# Reading side-chain changes in a nanobody against ribonuclease P protein

The starting design was a 113-residue nanobody, modelled with its framework against a target helix and its CDR loops across the neighbouring strands. The target was the protein component of ribonuclease P from Buchnera aphidicola.

Target sequence: MIFENSNSLVKNTFSLQKKKKIINLVEFDYVFQQPKIVKNLYFTLFSRKNFLNYSRLGILVNKKNIKYAYCRNYIKRIIKEKFRIYQHQLLFLDFIIVVKKIIVFKKKKFIKNLEELWFFSYNFLLD

Starting nanobody: EVQLVESGGGVVQPGGSLRLSCVASRIISSIDIMAWYRQTPGNQRDWLATIIDEGYRNYADSVKGRFTVSRDNAKNTVYLQMNSLRPEDTALYYCRDLLRDYWGQGTLVTVSS

Numbering is sequential along each chain and follows no antibody scheme. All structures and outcomes here came from prediction, and none from an assay.

The nanobody's framework residues Y37, R45 and W47 met the target helix at D29, F32 and Q33, while T50 and N58 of CDR2 lay against target F32 and F28. On the strands, binder I33 (CDR1) and I52 (CDR2) shared target F46, and binder I52 and Y56 covered target V98, with Y56 also reaching L60. Binder G55 made a backbone hydrogen bond to target loop residue N62. In CDR3, binder L98 and L99 rested on target P35, I37 and K39.

Each variant was compared with the reference, meaning the best design so far, which was initially this one.

## G55V/Y56F

The G55V/Y56F variant was predicted to bind about as well as the reference. In CDR2, valine traded glycine's hydrogen bond for packing against target N62 and K64. Phenylalanine kept target L60 but exchanged V98 for N62, and binder Y37 lost its packing on target Q33. Gains and losses may have cancelled, and neither change was kept.

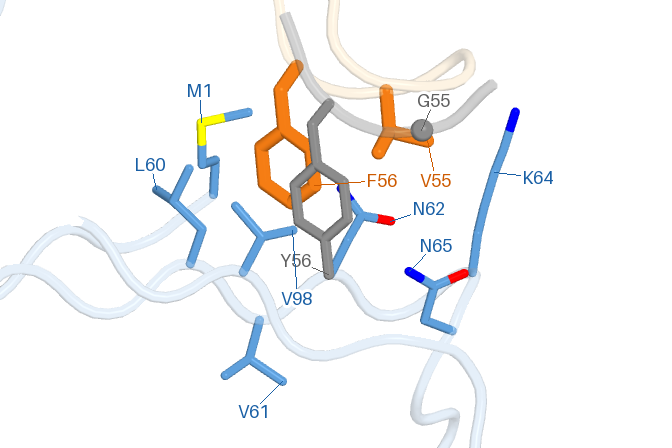
G55V/Y56F near target L60, N62, K64 and V98, with old side chains in gray, new ones in orange and target residues in blue. Here and below, any dashes link polar atoms that lie close in one sampled model; only those that persist from model to model count as bonds in the text.

## G55D

G55D was flagged for a predicted affinity gain. Aspartate gave up the backbone bond to target N62 and lay against K64, while binder Y56 gained a hydrogen bond to the backbone of target L60. A negative side chain plausibly suited the nearby lysine, although no salt bridge appeared at this stage. G55D became the reference.

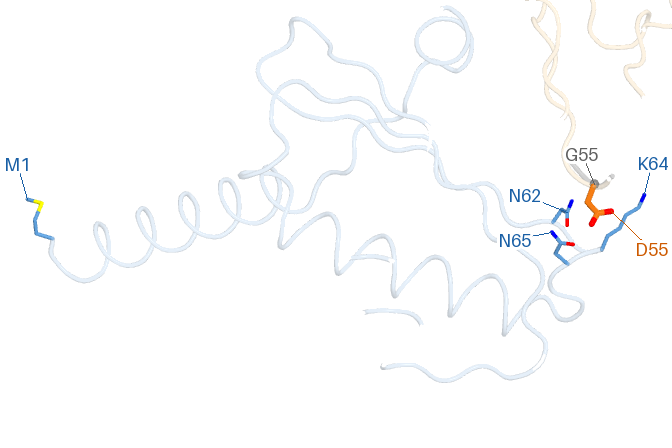
G55D beside target N62, K64 and N65.

## D53Y/L98I

The model suggested that D53Y/L98I left affinity far lower than before. Binder D53 in CDR2 had only grazed target K39 and K100, and binder L98 had packed on target P35 and I37. The variant could not be placed with confidence, so neither new side chain could be assessed.

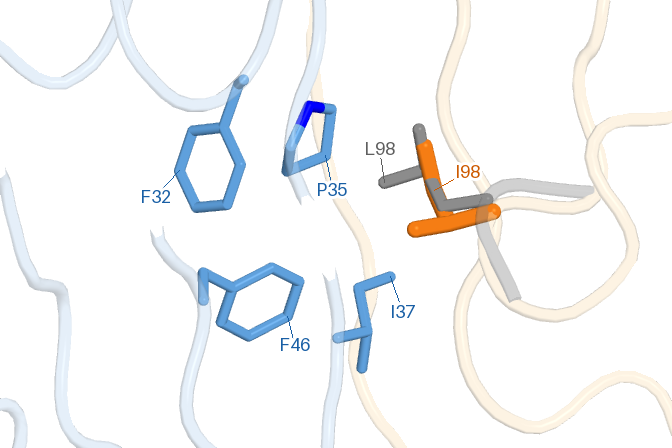
L98I overlaid on the earlier pose, with target F32, P35, I37 and F46.

## D55Y

Against the reference, D55Y was predicted to bind more weakly. Tyrosine still touched target K64, but binder Y56 lost its hydrogen bonds to the backbone of target L60 and N62, and its packing on N62. The bulky, neutral ring apparently supported this stretch of CDR2 less well.

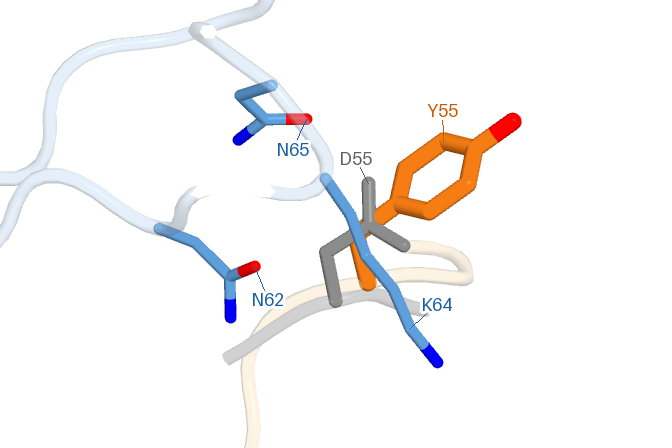
D55Y beside target N62, K64 and N65.

## D55E/N58Y

D55E/N58Y came with a predicted loss of affinity. Glutamate formed a salt bridge with target K64, and tyrosine at binder position 58 kept target F32 while exchanging F28 for L60. Binder Y56 lost its bond to the target's L60 backbone. Either change could have been responsible, but a new salt bridge did not guarantee a gain.

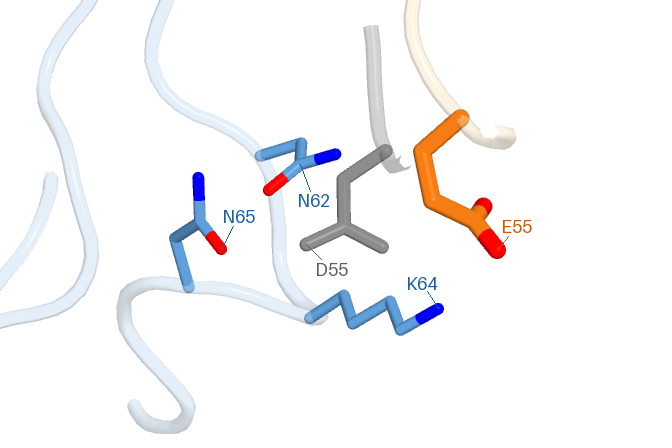
D55E beside target N62, K64 and N65.

## I52L

In the model, I52L lowered affinity. Isoleucine had contacted target F32, F46 and V98, whereas leucine reached only L60 in a shifted pose. Binder D55 left target K64, and binder Y56 lost bonds to target L60 and N65. Since the two residues are isomers, side-chain shape was the likely cause.

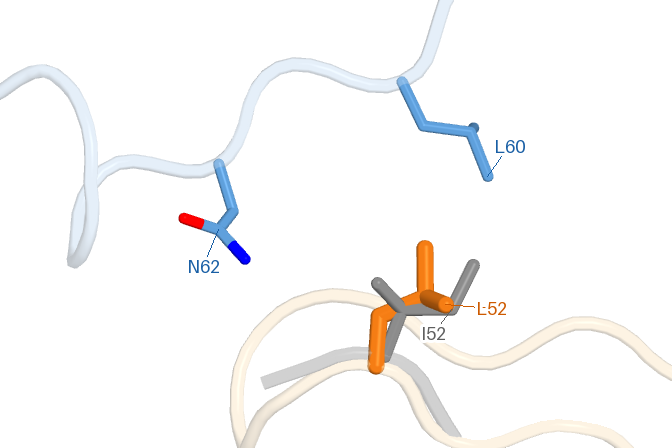
I52L near target L60 and N62, with the old binder overlaid on the new pose.

## D53S

The D53S variant was judged a weaker binder in prediction. Serine lost aspartate's glancing contacts with target K39 and K100, while binder E54 gained packing on K100. Such small changes explained little, though a negative charge near two lysines may have helped at a distance.

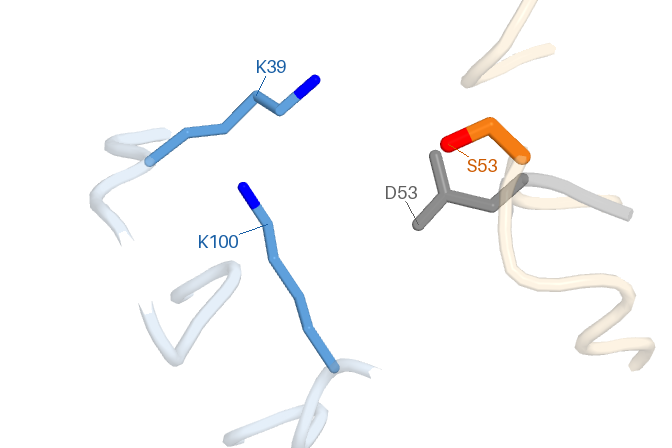
D53S with target K39 and K100.

## I52P

I52P was flagged for a large predicted affinity loss. Isoleucine had sat among target F32, F46 and V98, and no reliable pose emerged with proline. Its ring restricts the backbone and removes an amide hydrogen, which may have distorted CDR2.

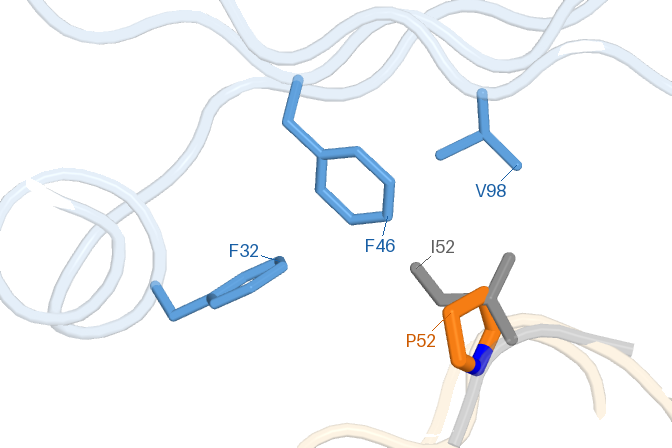
I52P overlaid on the earlier pose, with target F32, F46 and V98.

## D32N

The model suggested that D32N left affinity far below the reference. Both side chains at this CDR1 position only brushed target K39, and binder Y56 lost its bond to the target's N62 backbone. The contacts did not explain so large a drop. Removing a negative charge near the lysine may have contributed.

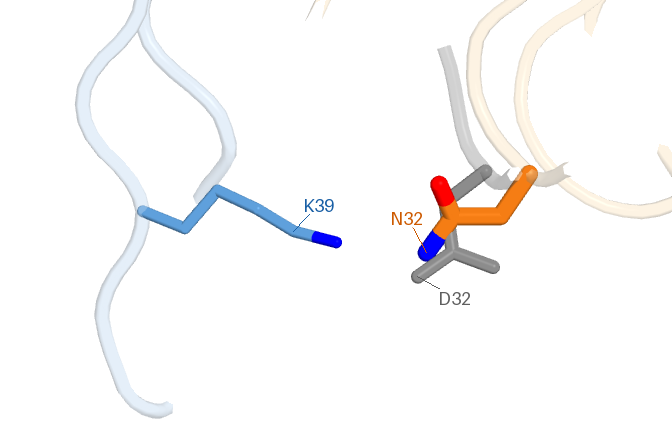
D32N with target K39.

## Y56W/L99W

Y56W/L99W was predicted to bind less well than the reference. Binder Y56 had hydrogen-bonded to target N65 and the backbone of L60, N62 and V99. Tryptophan made none of these bonds and packed on target F28, F32 and L60. In CDR3, the other tryptophan added target V38 and K39 to leucine's contact with I37, and binder D55 gained a bond to target N62. Extra bulk did not pay off in this combination.

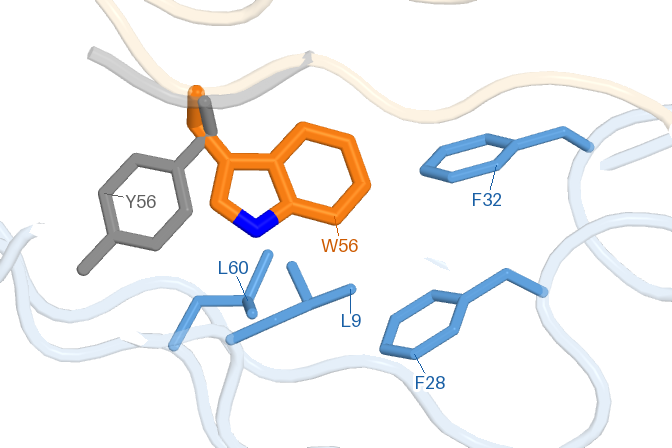
Y56W near target F28, F32 and L60, with the old binder overlaid on the new pose.

## T50F/R96Q

For T50F/R96Q, the prediction was a large loss of affinity. Binder T50 had packed on target F32, and R96 in CDR3 had bonded to the backbone of target Q33. The variant's placement was too uncertain to read. Crowding by phenylalanine and the loss of arginine's reach were both possible causes.

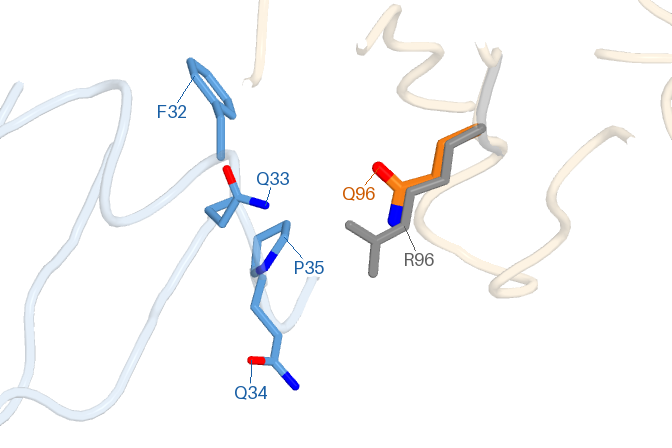
R96Q overlaid on the earlier pose, with target F32, Q33, Q34 and P35.

## I52L/N58S

In the model, I52L/N58S left affinity much lower than before. Leucine kept target F46 and V98 but lost F32, and serine scarcely reached target F28 and F32, where asparagine had packed. Binder D55 left target K64, and binder Y56 lost bonds to target L60 and N62. The drop exceeded that of I52L alone, suggesting that position 58 needed enough bulk to cover the helix.

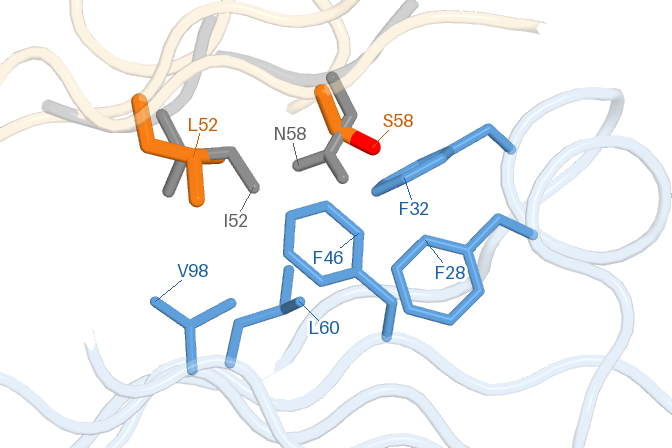
I52L/N58S among target F28, F32, F46, L60 and V98.

## D55S

Compared with the reference, D55S was predicted to bind more weakly. Serine left target K64 and hydrogen-bonded to N65 and, through backbone, to N62, while binder Y56 lost its own bond to N65. Since both tyrosine and serine fell short, aspartate's charge probably mattered.

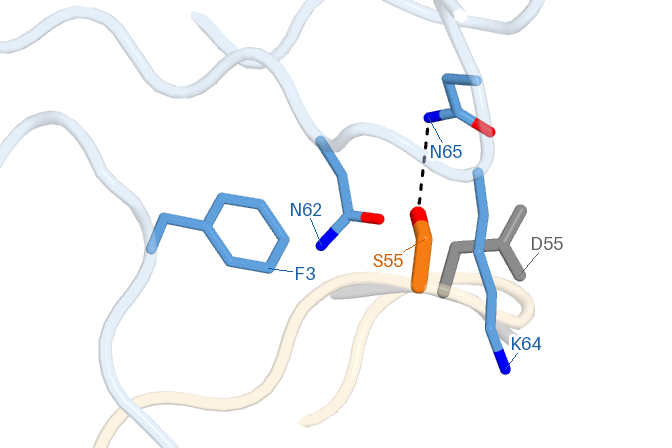
D55S beside target N62, K64 and N65.

## Y56N/N58L

Y56N/N58L was flagged for a predicted gain in affinity. Asparagine gave up tyrosine's hydrogen bonds and kept only packing on target V98. Leucine retained target F28 and F32 and added L60, and binder L98 gained contact with F32. Nonpolar cover over this hydrophobic patch may have outweighed the lost bonds, although neither change was tested alone. Both joined G55D in the new reference.

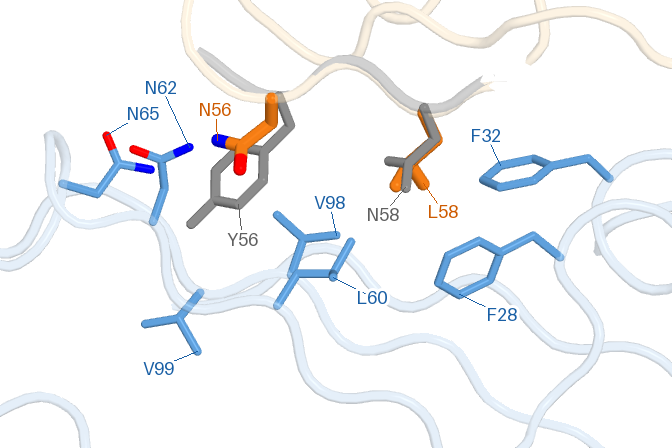
Y56N/N58L among target F28, F32, L60, N62 and V98.

## R57I

The model suggested that R57I left affinity about where it was. Neither side chain at this CDR2 position made lasting contact with the target, which fitted the result. Binder R96 gained a bond to the backbone of target F32, without evident benefit, and the reference stood.

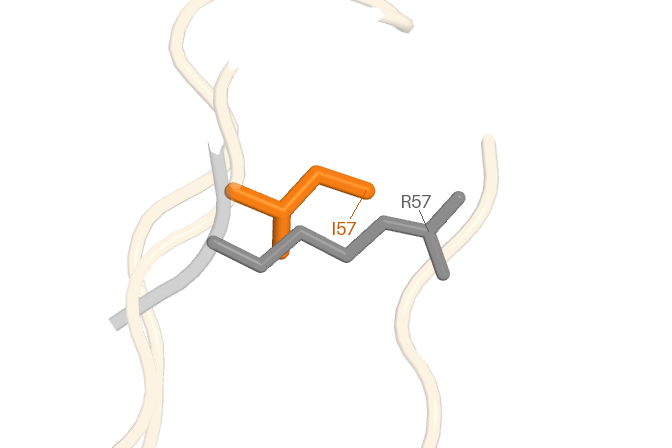
R57I, with no target residue close enough to draw.

## D32Y/D55P

The D32Y/D55P variant was predicted to bind worse than the reference. By now, binder D32 and D55 formed salt bridges with target K39 and K64, respectively. Tyrosine only skimmed K39, and proline packed on target N62 and K64 without aspartate's backbone bond to N62. Losing both charge pairs was a plausible cause.

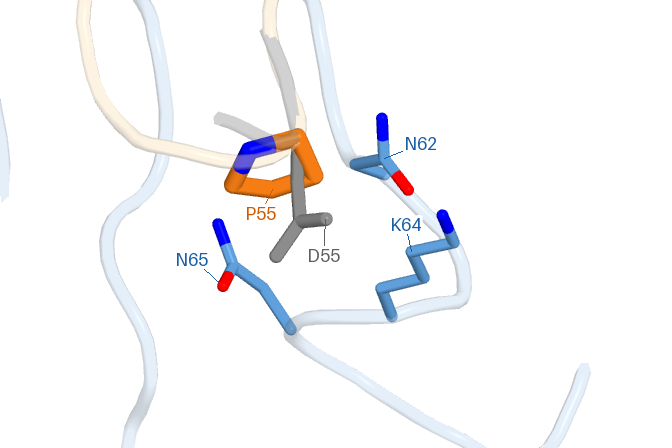
D55P beside target N62, K64 and N65.

## L58K/L98Y

L58K/L98Y brought a large predicted loss of affinity. Lysine kept target F28 and F32 but lost L60, and binder W47 also lost target F28. Tyrosine added target P35 and F46 to leucine's contacts with F32 and I37. A charge on the hydrophobic patch or a crowding ring could each have been costly.

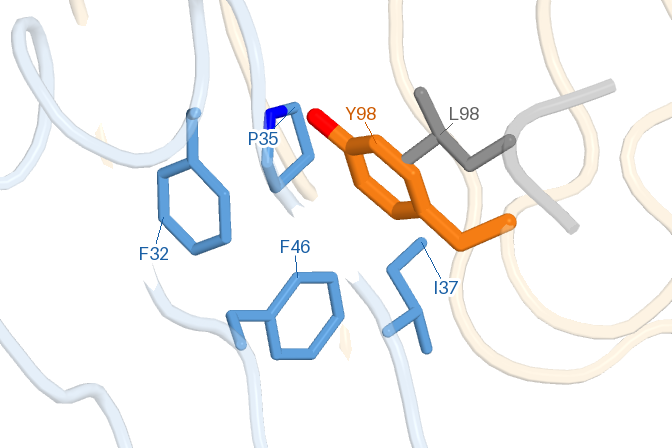
L98Y among target F32, P35, I37 and F46.

## I52V/L98I

In the model, I52V/L98I left affinity lower than before. Valine kept target F46 and exchanged V98 for T44, while binder I33 gained target I37. Isoleucine at binder position 98 touched target F32 and I37, just as leucine had. These modest shifts did not identify the cause.

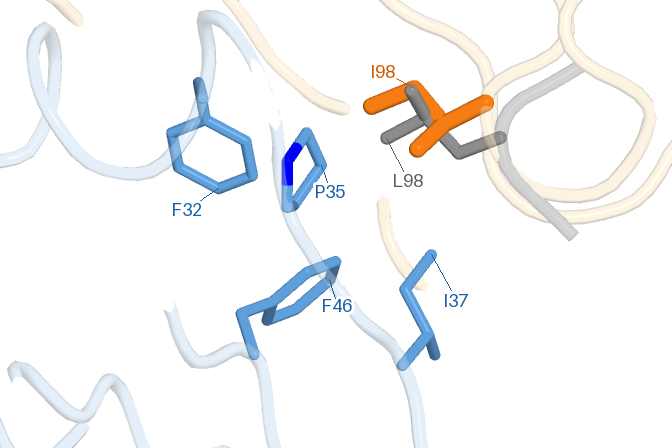
L98I among target F32, P35, I37 and F46.

## I31T/I52V

The I31T/I52V variant was predicted to bind better than the reference. Binder I31 in CDR1 had made no lasting contact, whereas threonine formed a backbone hydrogen bond with target K39. Valine kept target F46 and V98 and added T44. Binder I33 gained target I37, and binder W47 gained a backbone bond to target D29.

Against this, binder D32 lost its salt bridge with target K39, binder D55 stopped packing on target K64, and binder D46 approached the like-charged target D29. Both changes were kept. Since I52V had also appeared in a weaker variant, its partner change evidently mattered, and valine could not take the credit alone.

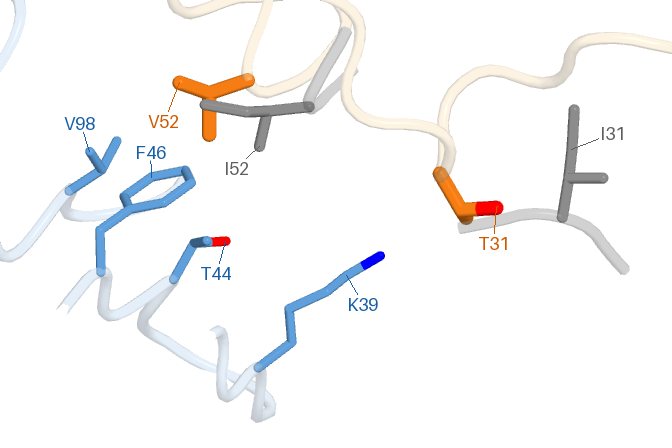
I31T/I52V with target K39, T44, F46 and V98.

## The resulting design

The best design overall was I31T/I52V/G55D/Y56N/N58L. It was predicted to bind far better than the starting nanobody, with a confidently modelled interface.

Final sequence: EVQLVESGGGVVQPGGSLRLSCVASRIISSTDIMAWYRQTPGNQRDWLATIVDEDNRLYADSVKGRFTVSRDNAKNTVYLQMNSLRPEDTALYYCRDLLRDYWGQGTLVTVSS

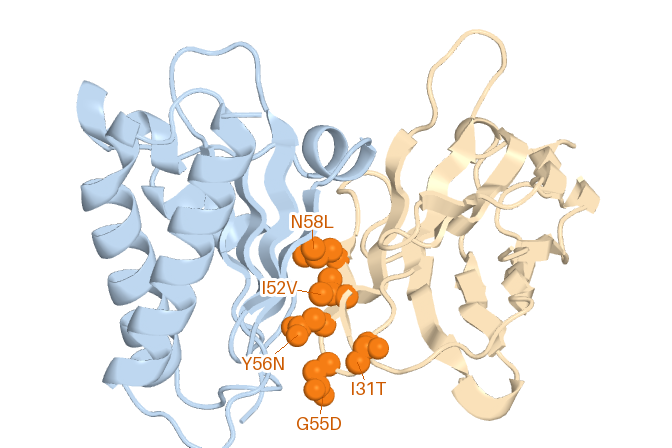
The final complex, with the target in pale blue, the binder in pale orange and side chains that differ from the start as orange spheres.

## What this target wants from a binder

The predictions favored close cover of the target's hydrophobic surface. Target F32 was the hub, met by binder Y37, W47, T50, L58 and L98, while binder R45 and R96 hydrogen-bonded to target Q33. Binder I33 and L99 covered target I37.

At binder position 52, facing target F46 and V98, the models preferred a beta-branched residue: isoleucine, or valine together with T31. Position 58 did best with leucine against target F32 and L60, paired with a compact asparagine at 56. Position 57 tolerated isoleucine in place of arginine.

Around the edge, the predictions favored aspartate at binder positions 32, 53 and 55, near target K39, K100 and the loop around K64. Each single change away from these aspartates lowered predicted affinity, even though the final design did without their salt bridges.

The clearest things to avoid were leucine or proline at binder position 52 and loss of those negative charges. Serine, lysine or tyrosine at 58, replacements for L98, and large rings at 50 or 99 also deserve caution, though they were tested only in pairs. Added contacts alone were a poor guide to predicted binding.